Shaping a nanobody against a protein tyrosine phosphatase

The starting design is a nanobody with no settled position on its target, a protein tyrosine phosphatase: the model cannot place it reliably anywhere on the surface. All structures and binding outcomes here are predictions drawn from modelled interfaces, not measurements.

Target sequence: MSFPVLFVCIGNVCRSPFAERLLRTRLDALGIGDRFEVSSAGVRAMAGRPMHPESARTLVERGGSPDGFTARQFQSGLVDATVADTGGLVLAATRDIRSRLLEEAPRALRRTFTLLEFVALAEAHRAAGEVQPGKRTHAPVVSDDQRLRRLVEECAEGRGALRLEEYDIADPIGRSPETYDGVAALMADQIDRLAAILLDPV

Starting nanobody: EVQLVESGGGLVQPGRSLTLSCAASGFTFSGSAMGWYRQAPGKQRELVAAILSSLSSSADSVKGRFTISRDNAKNSIYLQMNSLRPEDTALYYCAAKQFKGPAKKYWGQGTQVTVSS

This is the structural model for those sequences.
């Protein structure tokens, strides 16, 4: 049984495809790729289009593959299936995108975050557990999937307790190659940290 | 030319430890994912442990007993195998996936580990 992770940006040609394919690459390299279903969509997608050439370039530089990628429109059914059936995770590029998703699928509130927000919340949760290690050393054995669902719930409950300097990943479309490089570097850092969270959710 | 050379295999008694080494050359080592696989006679090759940057994972069957590590200065990865069991008997392979340049997966020739009395 796999855990769904859905990345969402505006066009599904720059940010969310990069995140999707890079995370897939990292999870496969760690031998845990079959535990996850990683996908992406756009709230105003350039449906049918391939990944933007500059985003594809930055992805290939990091070992990901844009091959076979096709932009698709976000459907509220994607979020409902993620929430209702598996308890998955929805990661928006920006707060505005997150808000728009929740207008269409309000049942997803507890599983929908910006990427930057979720990584920060999950890392804060891990740090609190390390300060109190006894809470984890004798816990009953539960599956990694159950631990991940519990982490996502804890992140939802902790949403108001953490303040970030930045919640949003800038849209690089129409900007310089240097802008694509900067956005890719930020996203790659976050995806590597996300992969660490997914590998060991406690 | 990419080369992965395993060493450190051998015959050991159950409950003992062994360290495997894999020396790598011919690619950008620091930007690659590395791993140890094993294949017992008549079985499919299986991932034992993987390392990517500072992140590592182990298969459930060896979790808590085997630890992968990486030394970028020596272009090497290691597999520390503790509390060895007869079920760990296999040919152990080093593998690499390069993310910069040609995106290819490379294999070593393997080193035999035999755990028996």
């Amino acid at each position: 049984m796999s855990f769904p992770v859905l990345f969402v940006c505006i066009g599904n040609v720059c940010r969310s495809p990069f995140a999707e394919r890079l995370l897939r690459t990292r999870l496969d390299a760690l031998g845990i790729g079959d535990r996850f279903e990683v996908s992406s969509a756009g709230v105003r997608a350039m449906a049918g289009r391939p990944m933007h050439p500059e985003s594809a370039r930055t992805l290939v530089e990091r070992g990901g593959s844009p091959d076979g990628f096709t932009a698709r429109q976000f459907q509220s059914g994607l979020v409902d299936a993620t929430v209702a059936d598996t308890g998955g995770l929805v990661l928006a590029a920006t707060r505005d995108i997150r808000s728009r998703l929740l207008e269409e699928a309000p049942r997803a509130l507890r599983r929908t975050f910006t990427l930057l927000e979720f990584v920060a919340l999950a890392e804060a949760h891990r740090a609190a557990g390390e300060v109190q290690p006894g809470k984890r050393t004798h816990a009953p054995v539960v599956s990694d999937d159950q631990r991940l669902r519990r982490l996502v719930e804890e992140c939802a409950e902790g949403r108001g307790a953490l303040r970030l300097e930045e919640y949003d990943i800038a849209d690089p479309i129409g900007r310089s190659p240097e802008t694509y490089d900067g956005v890719a570097a930020l996203m790659a850092d976050q995806i590597d940290r996300l992969a660490a969270i997914l590998l060991d959710p406690v | 030319e990419v080369q992965l050379v395993e060493s450190g295999g051998g015959l050991v008694q159950p409950g003992r430890s062994l360290t495997l080494s894999c020396a790598a050359s011919g690619f950008t080592f620091s930007g690659s994912a590395m791993g140890w696989y094993r294949q017992a006679p008549g079985k499919q090759r299986e991932l034992v442990a993987a390392i990517l940057s500072s992140l590592s994972s182990s298969a459930d069957s060896v979790k808590g007993r085997f630890t992968i590590s990486r030394d970028n200065a020596k272009n090497s990865i290691y597999l520390q195998m503790n509390s060895l069991r007869p079920e760990d008997t296999a040919l152990y392979y080093c593998a690499a996936k390069q993310f910069k340049g040609p995106a290819k997966k490379y294999w070593g020739q393997g080193t035999q580990v035999t755990v028996s009395s």

Residues are numbered sequentially along each chain, without an antibody numbering scheme. Substitutions are always in the nanobody, whose binding loops are CDR1, CDR2 and CDR3, and phosphatase residues are marked as the target's.

Round 1 tries Ala33Lys + Leu55Asp + Ser57Phe + Phe99Val, spread over all three loops. None of the original residues has a known partner. The variant is predicted to bind worse than the start, and since neither has a dependable pose, contacts cannot explain why.

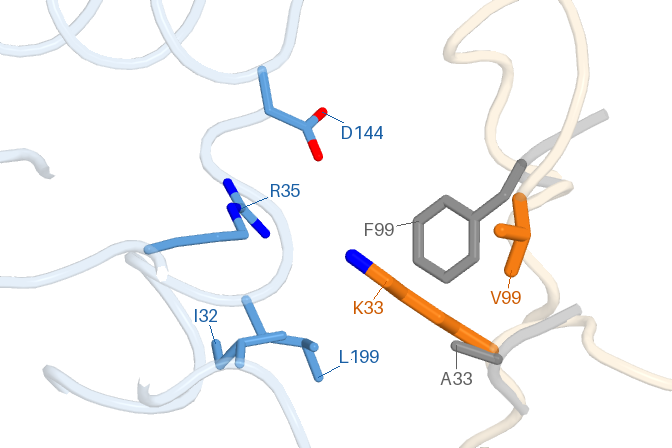
Phe99Val and Ala33Lys, with old side chains in gray, new ones in orange, and target Ile32, Arg35, Asp144 and Leu199 in blue. The close-ups each come from a single predicted structure, whose polar contacts are dashed; some don't hold up in repeat predictions, and the text doesn't count them.

Round 2 returns to the start with Leu52Met + Ser57Arg + Phe99Tyr + Lys100Met, in CDR2 and CDR3. The combination is computed to be unfavorable, and the nanobody remains unplaced.

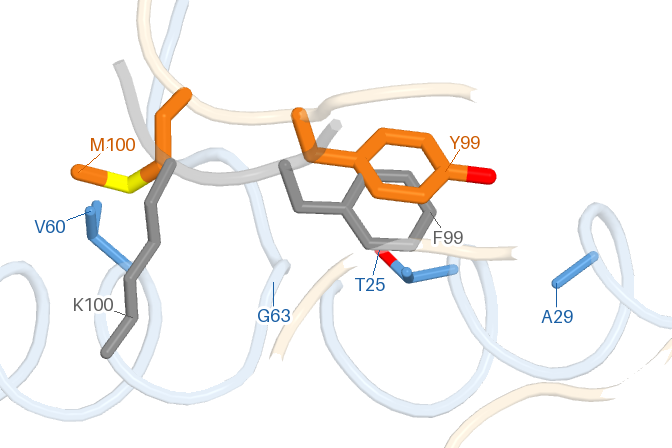
Phe99Tyr and Lys100Met with target Thr25, Ala29, Val60 and Gly63.

Round 3 makes Ala50Arg + Leu52Val + Ser56Thr + Phe99Ser in the same two loops. By the model, this variant is less likely to bind. Again there is no reliable interface to interpret, and the start remains the running best.

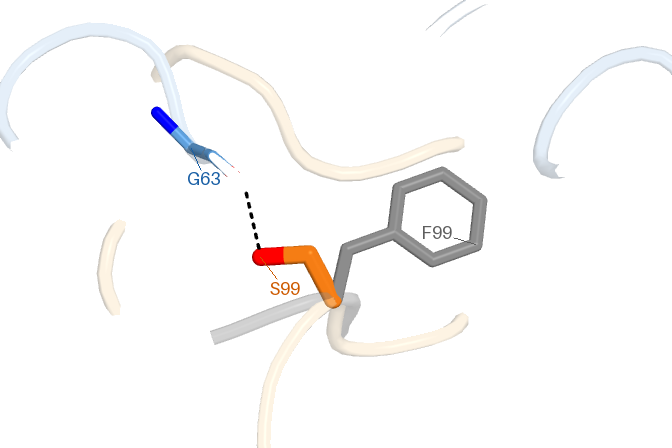
Phe99Ser with target Gly63.

Round 4 introduces Ser30Asp + Leu55Ile + Ser56Ile + Ser57Asn, the first in CDR1 and the others in CDR2, all at positions without established contacts. The design is predicted to bind better and becomes the running best.

It also has a defined pose. Ile55 rests against target Leu30 and Ala196, both in helices. Asn57 hydrogen-bonds to the backbone of target Leu30 and lies against target Leu199, which Ile56 just grazes. Asp30 has no lasting contact. A branched hydrocarbon suits this nonpolar patch, and an amide bonded to the backbone could fix the loop's position, though no single substitution can be credited.

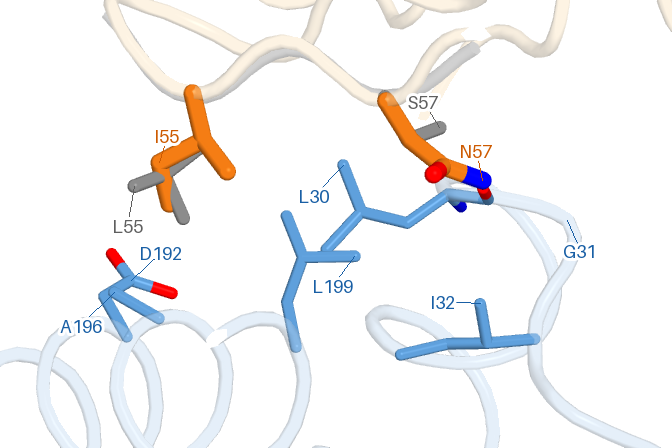
Leu55Ile and Ser57Asn with target Leu30, Gly31, Ala196 and Leu199.

Round 5 applies Ala50Leu + Leu52Val + Lys97Val + Phe99Met to that design. In CDR2, Ala50 sits against target Leu30, and Leu52 against target Arg26 and Leu30. In CDR3, Lys97 brushes target Thr25, while Phe99 covers target Thr25, Arg26, Ala29 and Gly63 and shares a backbone hydrogen bond with that glycine. The variant is predicted to bind far more weakly and loses its defined pose. Leucine may crowd the spot where alanine fits, but the substitutions cannot be separated.

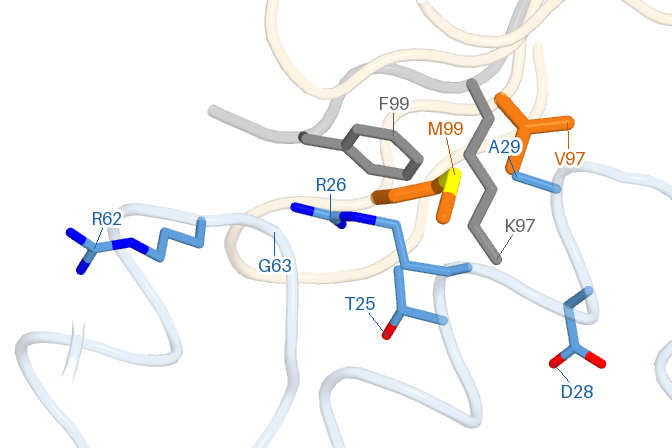
Phe99Met and Lys97Val with target Thr25, Arg26, Ala29 and Gly63.

Round 6 repeats two of those changes in Ala33Ser + Leu52Val + Phe99Met + Ala103Leu. Ala33 lightly touches target Ala29, as Ala103 in CDR3 does target Gly63. Predicted binding is about the same, so the round 4 design stays.

Ser33 keeps the light touch, Val52 meets target Ala29 and Leu30, and Leu103 reaches target Gly63 and Ser65. Met99 leans on target Arg62 and retains the backbone bond, while Ala50 loses its contact with target Leu30. Gains and losses appear to cancel. This casts suspicion on Ala50Leu or Lys97Val in round 5, unless the other changes here are compensating.

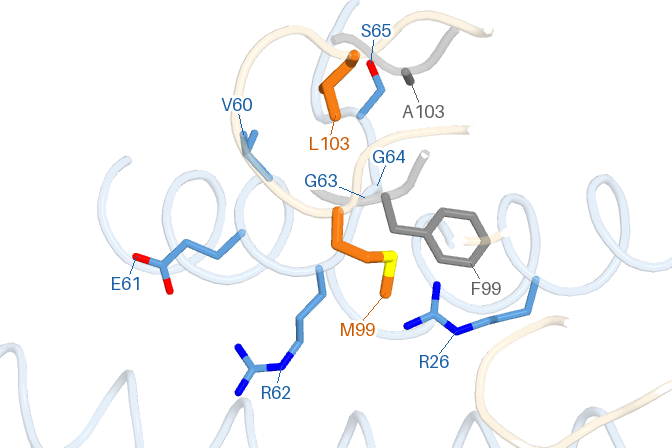
Phe99Met and Ala103Leu with target Arg26, Arg62, Gly63 and Ser65.

Round 7 tests Ala33Met + Ala50Ile + Leu52Asp + Ile55Val. Ala33 skims target Ala29, the other three all contact target Leu30, and Ile55 also meets target Ala196. The set is computed to be strongly unfavorable, with no reliable placement. A carboxylate beside the target's leucine would be costly to bury, and resizing its neighbors may spoil the fit further.

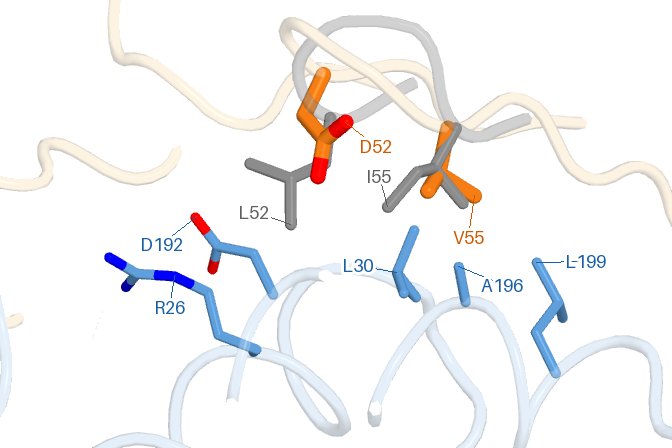
Ile55Val and Leu52Asp with target Arg26, Leu30, Ala196 and Leu199.

Round 8 brings Ala50Ser + Ile55Arg + Phe99Asn + Ala103Lys, replacing CDR2 residues on target Leu30 and CDR3 residues at target Gly63. The model finds this variant much less likely to bind and cannot settle its position. Every change makes a nonpolar side chain polar or charged, which probably suits the target's hydrocarbon surface poorly.

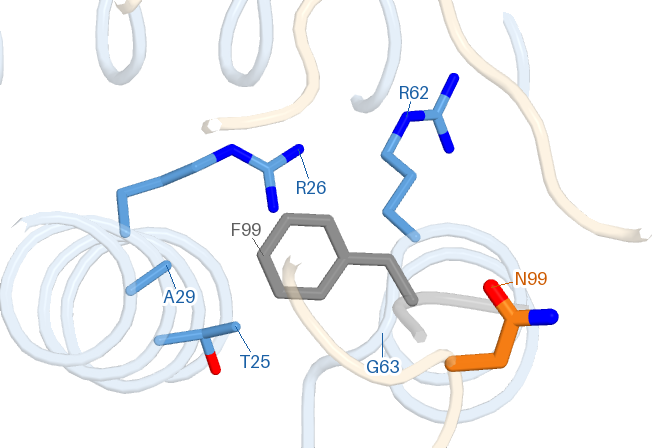
Phe99Asn with target Thr25, Arg26, Ala29, Arg62 and Gly63.

Round 9 stays within CDR2, with Leu52Ile + Ile56Tyr + Asn57Pro. Leu52 contacts target Arg26 and Leu30, Ile56 grazes target Leu199, and Asn57 bonds to the backbone of target Leu30. The variant is predicted to bind far worse, and its pose is uncertain. Proline cannot reproduce the amide's hydrogen bond and also constrains the loop, making it a plausible cause.

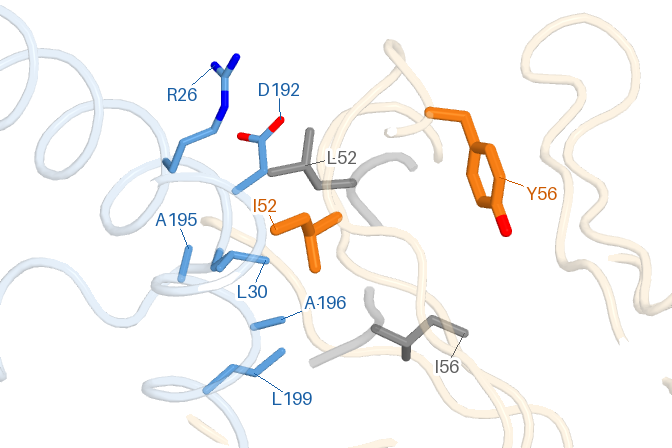
Leu52Ile and Ile56Tyr with target Arg26, Leu30, Ala196 and Leu199.

Round 10 combines Leu52Gly + Lys97Arg + Phe99Met, at positions facing the target helix that carries Thr25, Arg26 and Leu30. Much weaker binding is predicted, without a dependable pose. Since Met99 is tolerated in round 6, the likelier causes are the missing side chain at 52 or the larger charged group at 97.

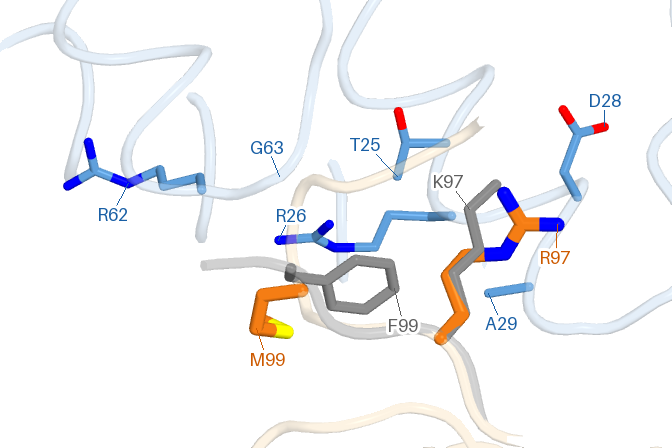
Phe99Met and Lys97Arg with target Thr25, Arg26, Asp28 and Ala29.

Round 11, still built on round 4, alters CDR3 with Lys97Ile + Gly101Asn + Pro102Gly + Ala103Ser. Lys97 and Ala103 make only glancing contact with target Thr25 and Gly63, respectively, and the other two have no steady partner. The design is predicted to bind far more tightly and takes over as the running best.

Ile97 now presses on target Ala29. The backbones of Asn101 and Gly102 hydrogen-bond to that of target Val60, and Ser103 bonds to the backbone of target Gly63, although Phe99 gives up target Thr25. Exchanging rigid proline for glycine may let the loop follow the end of the target's helix, where backbone groups are available, while isoleucine offers the target's alanine a nonpolar partner. The gain belongs to the whole set.

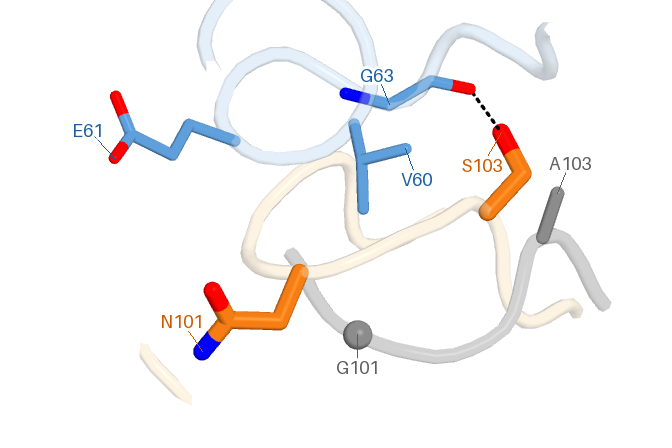
Ala103Ser and Gly101Asn with target Val60, Glu61 and Gly63.

Round 12 adds Leu52Ala + Asn57Leu + Gly102Glu + Ser103Tyr to the new design. Leu52 lies against target Arg26 and Leu30, and the others bond to the target backbone at Leu30, Val60 and Gly63, in that order. The result is computed to be highly unfavorable and has no clear pose. Leucine lacks the bonding amide, and glutamate and tyrosine may be too large for a loop lying so close to the target.

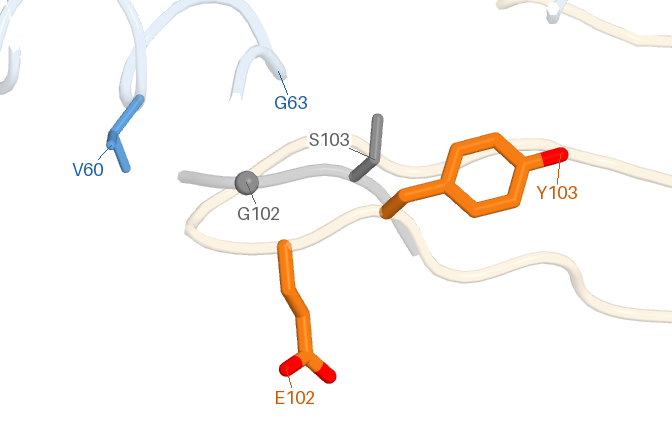
Ser103Tyr and Gly102Glu with target Val60 and Gly63.

Round 13 tries Ala50Asn + Ile97Phe + Phe99Arg. Ala50 touches target Leu30, while Ile97 and Phe99 share target Ala29. By the model, binding is far less likely and the placement unreliable. Polar groups at 50 and 99 could disrupt nonpolar packing, and a ring at 97 may not fit.

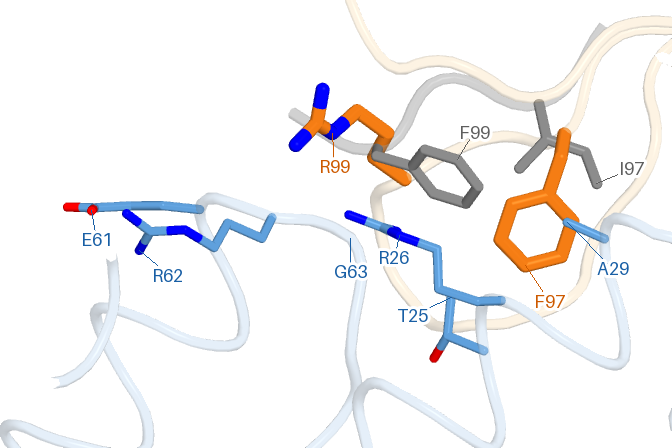
Phe99Arg and Ile97Phe with target Arg26, Ala29, Arg62 and Gly63.

Round 14 makes Ala50Met + Ile55Arg + Ile97Val + Phe99Thr, changing the CDR2 pair on target Leu30 and the CDR3 pair on target Ala29. This variant is predicted to bind much worse and cannot be placed with confidence. The smaller CDR3 residues probably cover less of the helix, while arginine brings charge to a hydrophobic patch.

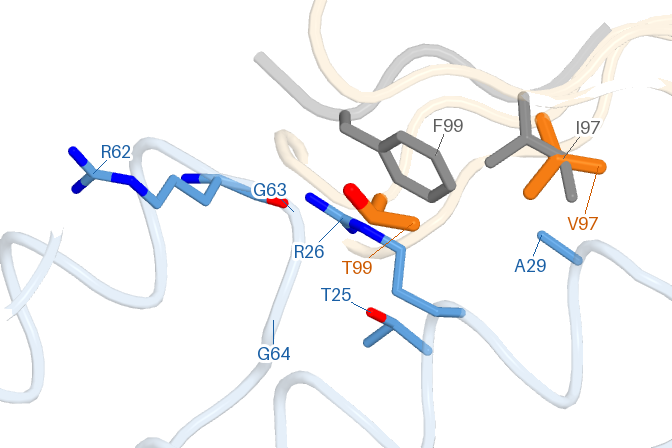
Phe99Thr and Ile97Val with target Thr25, Arg26, Ala29 and Gly63.

Round 15 tests Phe99Arg + Lys100Thr + Gly102Asn + Ser103Thr. Phe99 and Ser103 bond to target Gly63, Gly102 bonds to target Val60, and Lys100 brushes target Val60 and Glu61. Predicted binding is far weaker, and the pose is lost. Arginine at 99 may be repelled by target Arg26, and the loop may need glycine's flexibility at 102.

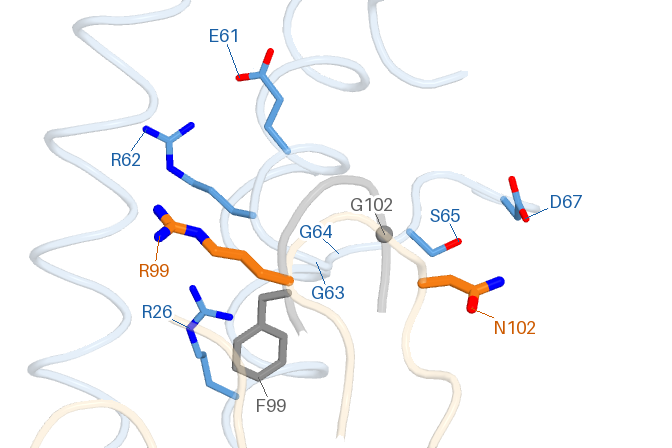
Phe99Arg and Gly102Asn with target Arg26, Glu61, Arg62 and Gly63.

Round 16 introduces Ser53Asn + Ser58Leu + Gln98Glu, at CDR2 and CDR3 positions with no persistent target contact. The design is predicted to bind better and replaces round 11 as the running best. Asn53 just reaches target Asp192, Leu58 and Glu98 have no steady partners, and Phe99 loses its backbone bond to target Gly63. These contacts do not explain the gain.

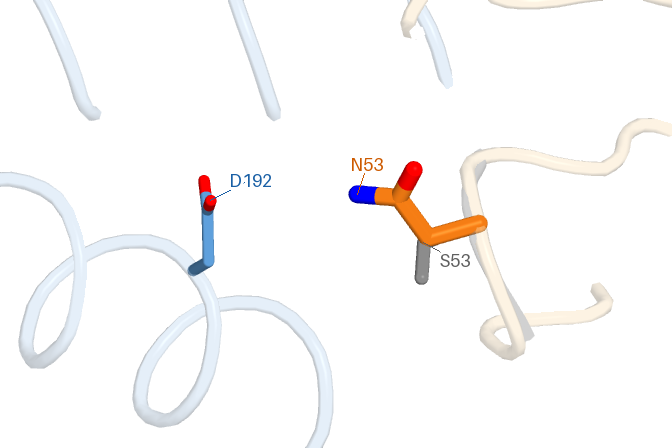
Ser53Asn with target Asp192.

Round 17 applies Ala50Val + Leu52Asn + Phe99Asn + Asn101Thr to that design. Ala50 rests on target Leu30, and Phe99 on target Arg26, Ala29 and Gly63. By now Leu52 only grazes target Arg26 and Leu30, as Asn101 does target Val60 and Glu61. The set is computed to be very unfavorable, leaves no trustworthy pose, and is dropped. Losing the ring at 99 or crowding position 50 could account for it.

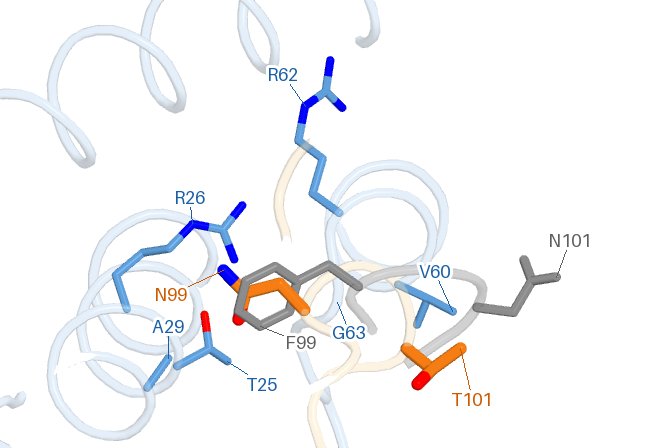
Phe99Asn and Asn101Thr with target Arg26, Ala29, Val60 and Gly63.

The best design overall comes from round 16 and carries the substitutions of rounds 4, 11 and 16. It has a confidently modelled interface and is predicted to bind far better than the start.

Final nanobody: EVQLVESGGGLVQPGRSLTLSCAASGFTFDGSAMGWYRQAPGKQRELVAAILNSIINLADSVKGRFTISRDNAKNSIYLQMNSLRPEDTALYYCAAIEFKNGSKKYWGQGTQVTVSS

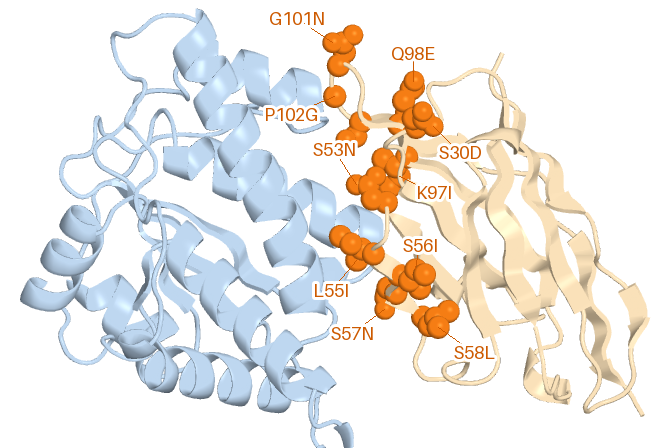
The whole final complex, with the target in pale blue, the nanobody in pale orange, and side chains that differ from the start as orange spheres.

On this target, the predictions favor nonpolar packing around the helical residues Ala29 and Leu30, flanked by hydrogen bonds to the target's backbone. In CDR2, that means a small Ala50 on target Leu30, a hydrophobic Ile55 across target Leu30 and Ala196, and an amide at Asn57 that bonds to the backbone while lying on target Leu199. Framework Leu47 adds contact with target Gly31. In CDR3, they favor aliphatic Ile97 on target Ala29 and a large nonpolar residue at 99, where phenylalanine spans target Arg26, Ala29 and Gly63 and methionine is tolerated in one setting. Flexible Gly102 and small, polar Ser103 supply the bonds to target Val60 and Gly63.

The predictions disfavor sets that replace Ala50, put charge at 55, make 99 small or polar, remove the amide at 57, or enlarge Gly102 and Ser103. Because every round changes several residues together, each of these preferences is an inference from combinations.